# Shaping a nanobody against a plasmid stabilization protein

The target was the plasmid stabilization system protein of Methanobrevibacter curvatus, or possibly one domain of it: MLINLKNTSYKLIFSNKSDKYLKNLKKDNKEDFNNLISKTILITKNPYDSKSLKCKFKGLKRVEYRGYRIVFYIKNKTNPPEIQILDIGLRKIVYK

The starting nanobody: EVQLQASGGGLVQAGGSLRLSCAASRSIEGFQQTGWYRQAPGKQRELVASIGISGITIYPDSVKGRFAISRDNAENTVYLQMNSLKPEDTAVYYCNTVREDGSDFWGQGTQVTVSS

In silico complex, binder last:
Amino acid sequence: MLINLKNTSYKLIFSNKSDKYLKNLKKDNKEDFNNLISKTILITKNPYDSKSLKCKFKGLKRVEYRGYRIVFYIKNKTNPPEIQILDIGLRKIVYK
Amino acid sequence: EVQLQASGGGLVQAGGSLRLSCAASRSIEGFQQTGWYRQAPGKQRELVASIGISGITIYPDSVKGRFAISRDNAENTVYLQMNSLKPEDTAVYYCNTVREDGSDFWGQGTQVTVSS
Repeated sequence: MLINLKNTSYKLIFSNKSDKYLKNLKKDNKEDFNNLISKTILITKNPYDSKSLKCKFKGLKRVEYRGYRIVFYIKNKTNPPEIQILDIGLRKIVYK
Repeated sequence: EVQLQASGGGLVQAGGSLRLSCAASRSIEGFQQTGWYRQAPGKQRELVASIGISGITIYPDSVKGRFAISRDNAENTVYLQMNSLKPEDTAVYYCNTVREDGSDFWGQGTQVTVSS
């Protein structure tokens, strides 16, 4: 089976926890909100380039931006596959 | 199960506006996320806009400031207002809704064509 991974599209799904964080962040720091949204969308372009978390969080990946951490996993069994954003917050708090 | 019907696409000149509608067969109030994706020939399908359970709206930079997603829970309908349209906005637009249990539902696409 030939799969063109460069043309693979991903759905971007935010957990209720990350949705709430983003709503508050937009109110408190719109610049950081806009940049974090841009980062989450970039994850959909190359999700496997992101770093993995420790083994007790097997299957979870992270991206960091200016002291924030975005934690997500890739759900491949759906069509299209999904980027599930589980948590967003300060790096020293989220999935440390 | 939820059926979604997307409508409102068409041909419009650059600089023009269109409003897409995504009508759900039943209430989708409280669903985790509802949004619009688009796919142009030879390109990956990409997120255009989403509205989350809190009402937070999310846009990629390519459409930010030009597109606005809104939700009418009484009508079970989600809208995409598209202003200042450009030829690069030409694509098939799909609506999608996701329930917290992982169930997701897609509408059929509606074609948007922007000419100069």

The site spanned a target strand running from Lys11 to Phe14, the loop before it, and a helical surface bearing Asp19, Lys23, Phe33, Ile37 and Ile41. The nanobody's Gln32, Gln33 and Tyr37 hydrogen-bonded to the strand's backbone. Its CDR2 loop lay against the helices, while CDR3 reached target Lys11 and Asn16. Residues are numbered sequentially along each chain, with no antibody numbering scheme.

Every structure and verdict here came from prediction, and no affinity was measured. Each design applied one or more swaps to the template, meaning the best design up to that point.

## CDR2 and the helical surface

G52R was predicted to be very harmful. The binder's Gly52 had only grazed target Asp19, and with arginine there the complex could not be modelled reliably. An opposite charge nearby does not guarantee a salt bridge, and arginine may have been too long for this space.

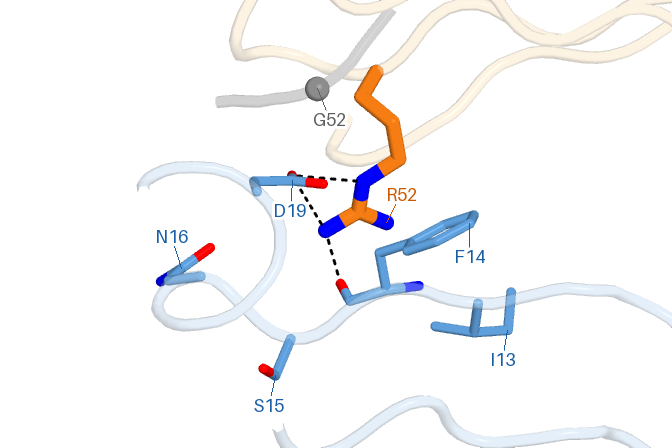
G52R beside target Phe14, Asn16 and Asp19, with the old side chain in gray, the new one in orange and target residues in blue. The close-ups each come from a single predicted structure, whose polar contacts are dashed; some don't hold up in repeat predictions, and the text doesn't count them.

Y59S/E100S came out as harmful in the prediction. Binder position 59 stayed at the fringe of target Ile37 and Ile41, but Ser100 in CDR3 lost the hydrogen bond that glutamate had made to target Asn16. The bond from the binder's Ile53 backbone to target Asp19 also disappeared. Serine was probably too short to reach Asn16, though either swap could have contributed.

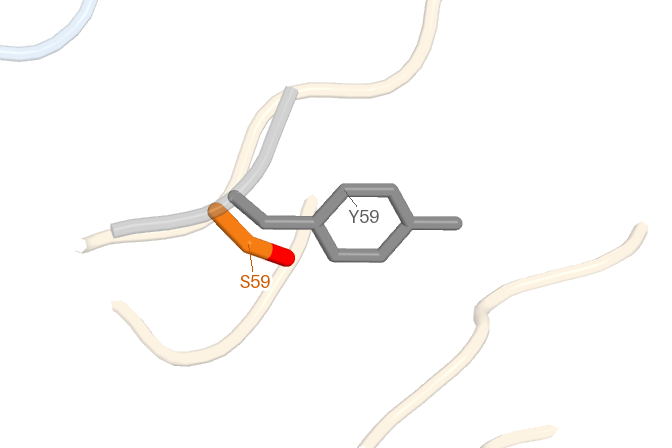
Y59S, with no target residue near enough to be drawn.

Y59I alone was predicted to do severe harm, and it left no dependable binding pose. The tyrosine's faint contacts with target Ile37 and Ile41 did not explain so large an effect. It may have supported the nanobody's own structure.

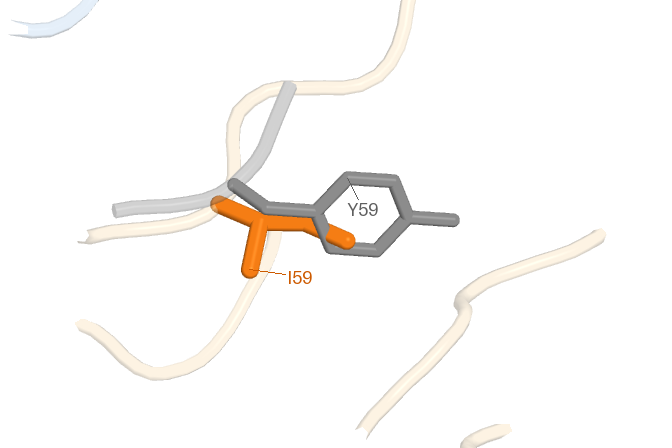
Y59I, with no target residue within drawing distance.

For S54Y/N96D, the prediction was strongly harmful, with no settled arrangement of the chains. The binder's Ser54 had hydrogen-bonded to target Asp19 through its hydroxyl, and to Asp19 and Lys23 through its backbone. Tyrosine would struggle to copy that compact geometry. Binder Asn96 had only brushed target Lys11, but its share of the harm was not separated out.

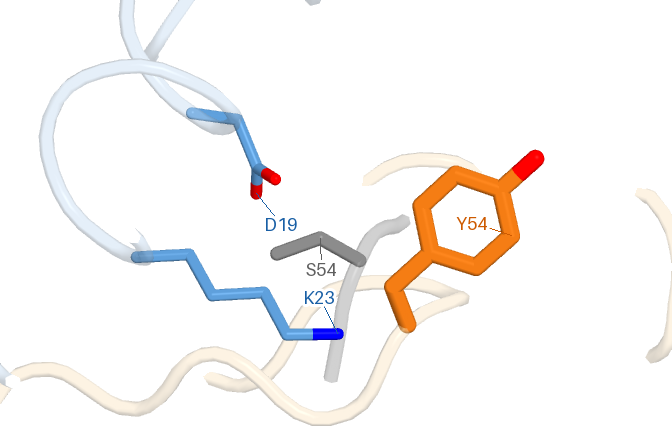
S54Y laid onto the template's pose, near target Asp19 and Lys23.

I53N/S54K/N96D/G102Y was also predicted to be very harmful and gave no reliable complex. Binder Ile53 and Ser54 had both engaged target Asp19, whereas Asn96 and Gly102 merely skimmed target Lys11 and Lys75, respectively. That made the CDR2 swaps the likelier cause, without proving it.

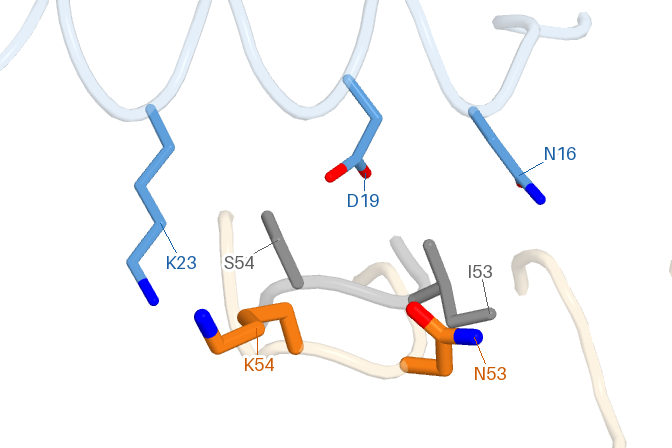
S54K and I53N overlaid on the template's pose, with target Asn16, Asp19 and Lys23.

## Along the target strand

Q33K/I56Q carried a large predicted harm, and its placement on the target became uncertain. The binder's Gln33 had bonded to the backbone of target Leu12 and Phe14 while resting on Ile13. A glutamine amide both donates and accepts hydrogen bonds, but lysine's amine only donates. Meanwhile, binder Ile56, which had lain against target Phe33, Lys23 and Lys26, became polar. Either change could have undermined the fit.

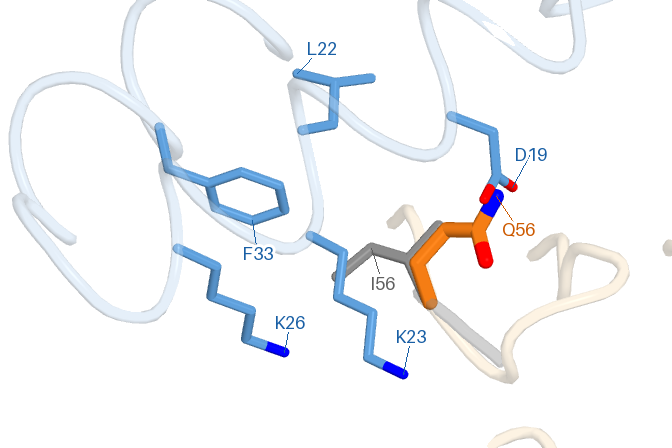
I56Q placed on the template's pose, among target Leu22, Lys23, Lys26 and Phe33.

D104W was computed to be highly harmful, yielding no trustworthy pose. Asp104 in CDR3 had formed a salt bridge with target Lys11 while sitting near the like charge of target Glu82. Tryptophan removed both the attraction and the repulsion, and its large ring probably suited this polar spot poorly.

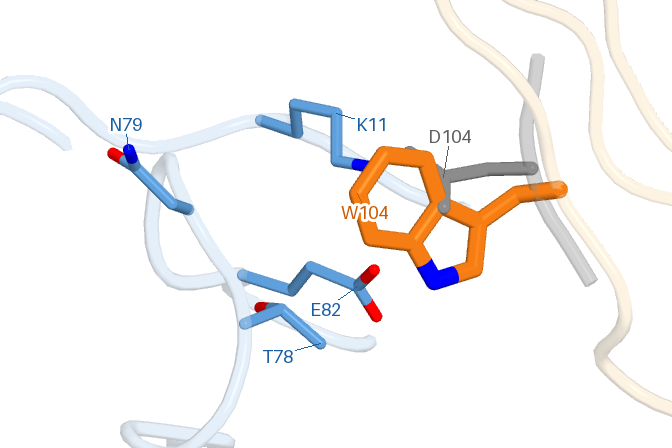
D104W near target Lys11, Thr78, Asn79 and Glu82.

## Around target Phe14 and Asp19

G52L was predicted to be helpful, and this design became the template. Where glycine had offered almost no contact, leucine nestled against target Phe14 and Asp19. Backbone hydrogen bonds were lost from binder Ile53 to target Asp19 and from binder Ser54 to target Lys23, but filling the gap apparently outweighed them. Compared with the earlier arginine, leucine was a shorter, nonpolar partner for the aromatic ring.

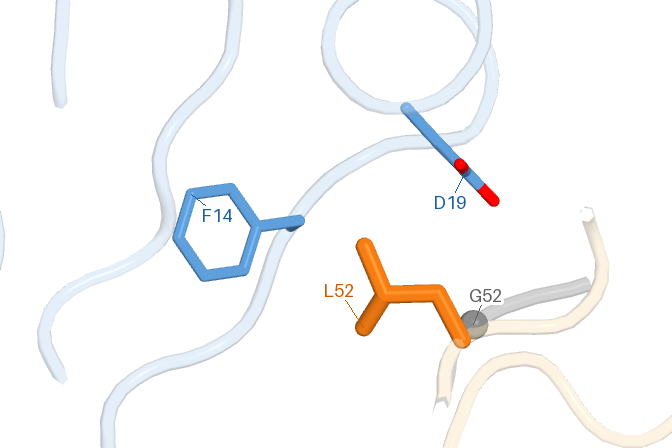
G52L with target Phe14 and Asp19.

On the Leu52 template, S54K/I58V was predicted to be very harmful, and no convincing complex emerged. Lysine removed the serine hydroxyl that bonded to target Asp19 and brought a positive charge near target Lys23. Valine trimmed a side chain that had touched target Phe14 and Ile37. The serine swap was chemically the more drastic, although this design could not apportion the harm.

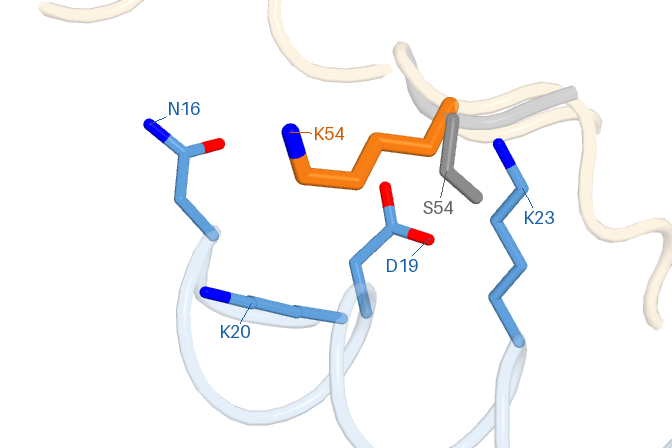
S54K beside target Asn16, Asp19, Lys20 and Lys23.

By itself, S54M was strongly harmful in the prediction, again without a reliable pose. Methionine is uncharged, so charge repulsion could not account for all the trouble at this position. Tyrosine, lysine and methionine are all much larger than serine, which suggested a need for a small residue able to hydrogen-bond to target Asp19.

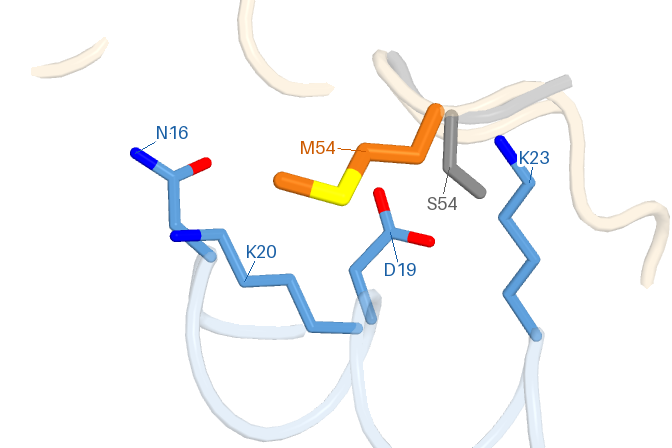
S54M beside target Asn16, Asp19, Lys20 and Lys23.

I53L/E100Q was predicted to help, and both swaps entered the template. The binder's Leu53 regained the backbone hydrogen bond to target Asp19, and Gln100 kept the bond to target Asn16 without glutamate's charge. Elsewhere, binder Gln44 stopped leaning on target Thr8. The gain could have come from a better-seated CDR2, the neutral amide, or both.

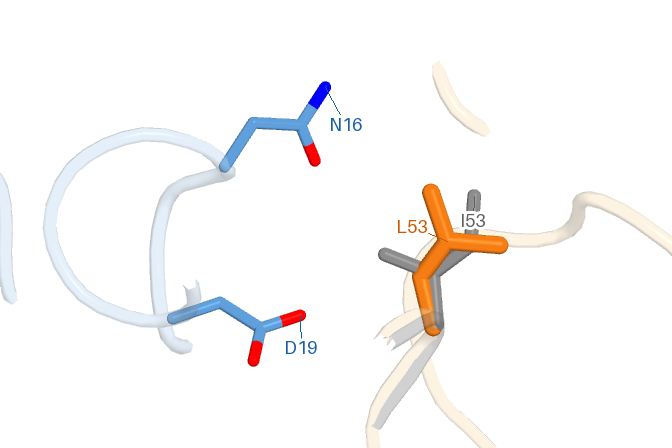
I53L next to target Asn16 and Asp19.

The prediction for L52F/Y59V was severely harmful, with the binding position left unresolved. The design enlarged the leucine that fitted against target Phe14 and Asp19, and it replaced the tyrosine at the edge of target Ile37 and Ile41. Valine resembles the isoleucine that had already fared badly at binder position 59, so both swaps were suspect.

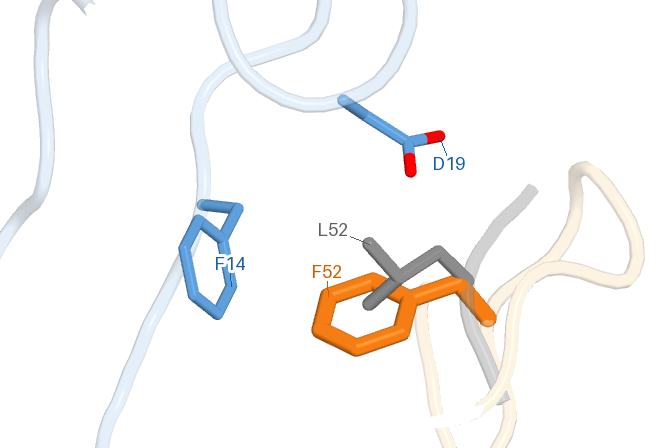
L52F with target Phe14 and Asp19.

## CDR3 between target Lys11 and Glu82

D104S was predicted to be helpful and was carried forward. Serine replaced the salt bridge to target Lys11 with a hydrogen bond, and it removed the negative charge near target Glu82. The likely lesson was that a salt bridge must be judged with its surroundings. Here a small neutral residue could keep the partner and shed the repulsion, without tryptophan's bulk.

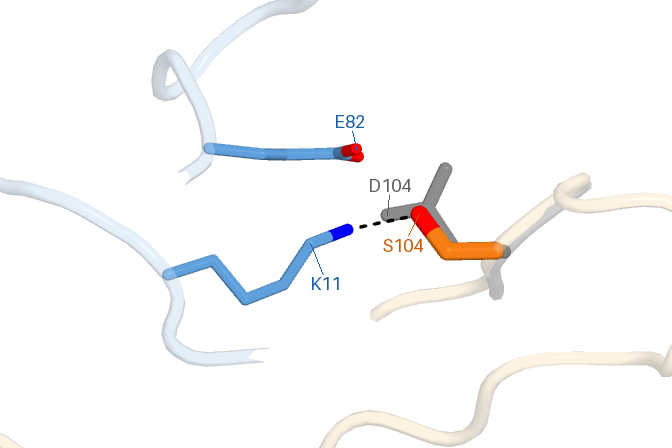
D104S with target Lys11 and Glu82.

## CDR1 and CDR2 across strand and helices

Q32R/L53R/I56V/I58V was computed to be helpful, making it the new template. The binder's Arg32 gave up glutamine's hydrogen bond to the target Phe14 backbone and made only glancing contacts. Arg53 retained the bond to target Asp19, which used the binder's backbone and so did not require leucine.

Binder Val56 exchanged contact with target Lys26 for Leu22 while keeping Lys23 and Phe33. Val58 added target Ile41 to its contacts with Phe14 and Ile37. Smaller side chains may have let CDR2 settle closer to this hydrophobic surface, but no swap could be credited individually.

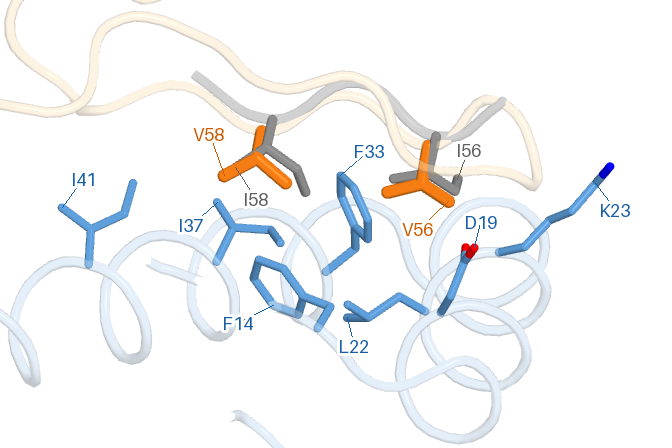
I56V and I58V against target Phe14, Leu22, Lys23, Phe33, Ile37 and Ile41.

I28V/E29A/R32K/T57E was predicted to be harmless but brought no clear gain, so the template stayed. Binder positions 28 and 29 had no consistent contact with the target before or after. Lys32, like arginine, only brushed target Ile13, Phe14 and Asn16, and position 57 remained at the margin of target Phe33. Such peripheral placement probably explained the tolerance.

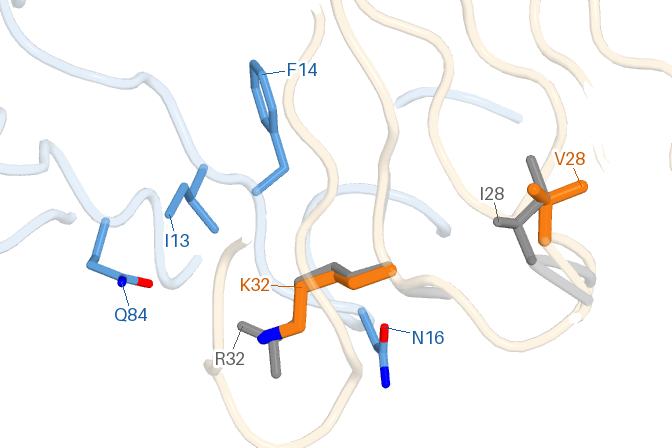
R32K and I28V, with target Ile13, Phe14, Asn16 and Gln84.

L52F on its own was predicted to be very harmful. Phenylalanine still lay against target Phe14 and Asp19, but its binder neighbours suffered. Arg53 lost its backbone bond to target Asp19, Ser54 its close fit against target Lys23, and Val56 its contact with target Leu22. The ring seemed to wedge CDR2 away, showing how a residue can keep its own contacts while spoiling others.

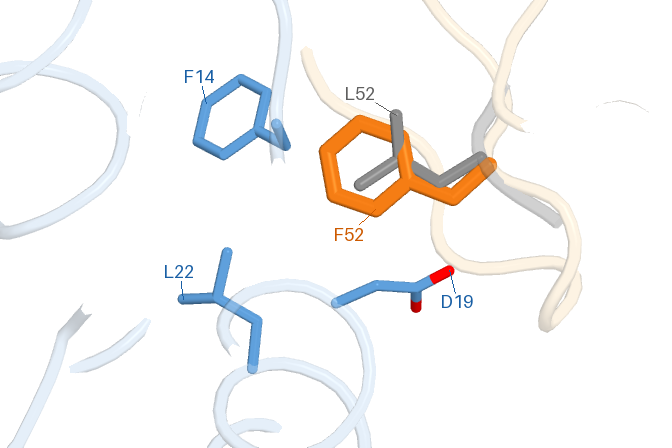
L52F among target Phe14, Asp19 and Leu22.

R53K/V56I/V58I/Q100E was harmful by prediction. The hydrogen bonds to target Asp19 and Asn16 survived, and the isoleucines kept the valines' partners, with binder Ile56 also reaching target Lys26. However, the binder's framework Leu47 lost contact with target Ile41. Added bulk or the restored charge at position 100 might have mattered, but the contacts gave no clear explanation.

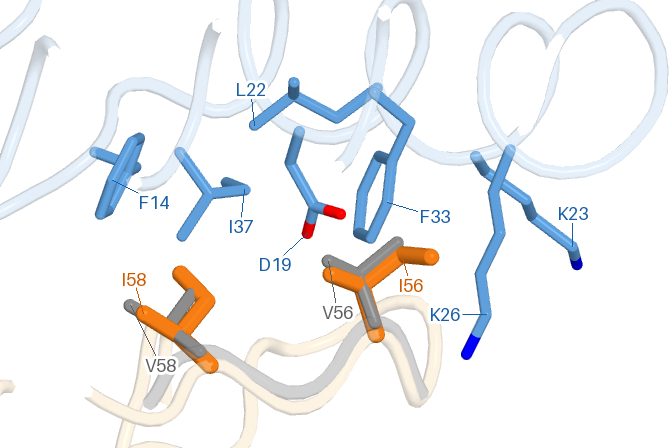
V56I and V58I against target Phe14, Leu22, Lys23, Lys26, Phe33 and Ile37.

R32F/Q33W was predicted to do great harm and produced no credible pose. Binder Arg32 had made little contact, whereas Gln33 had bonded to the backbone of target Leu12 and Phe14 in a way tryptophan was unlikely to reproduce. Both designs that replaced Gln33 fared very badly, which pointed to its importance, although each carried another swap.

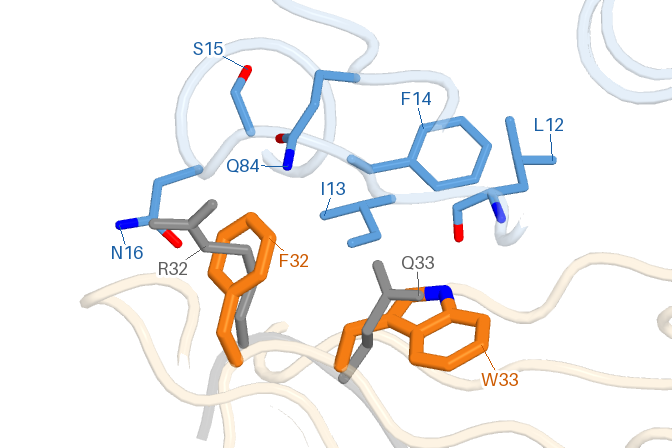
Q33W and R32F laid onto the template's pose, beside target Leu12, Ile13, Phe14 and Gln84.

## The whole interface

The best design overall: EVQLQASGGGLVQAGGSLRLSCAASRSIEGFRQTGWYRQAPGKQRELVASILRSGVTVYPDSVKGRFAISRDNAENTVYLQMNSLKPEDTAVYYCNTVRQDGSSFWGQGTQVTVSS

It carried Q32R/G52L/I53R/I56V/I58V/E100Q/D104S relative to the start. It was predicted to be far better than the starting nanobody, and its interface was modelled with confidence.

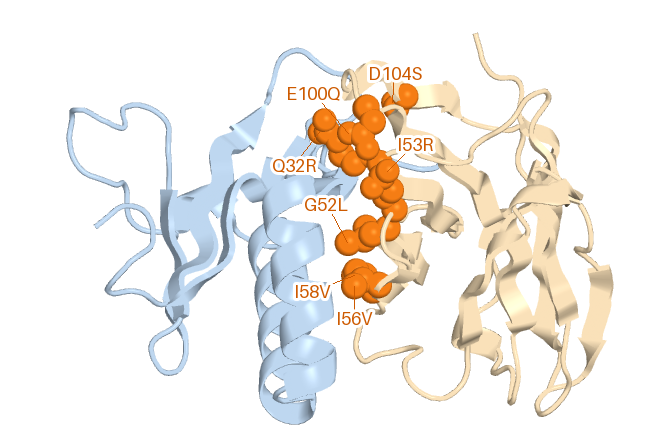
The whole final complex, with the target in pale blue, the binder in pale orange and side chains that differ from the start as orange spheres.

Along the target strand, the predictions favored a binder that hydrogen-bonded to the backbone, as Gln33 and Tyr37 did. The binder's framework residues Gln44, Leu47, Pro60, Asp61 and Trp106 extended the interface, though they, like Tyr37, were never varied.

In CDR2, the predictions favored a medium-sized aliphatic residue, leucine, at position 52 against target Phe14, and serine at 54 for target Asp19. Position 53 bonded through its backbone with several different side chains. Compact hydrophobic residues at 56 and 58 appeared to suit the helices, although the valines were only tested alongside other swaps. In CDR3, the favored designs used neutral polar residues, with Gln100 for target Asn16 and Ser104 for target Lys11.

The predictions argued against arginine or phenylalanine at binder position 52, large residues at 54 or 104, and replacing Gln33. They also favored leaving the binder's Tyr59 in place, even though it scarcely met the target.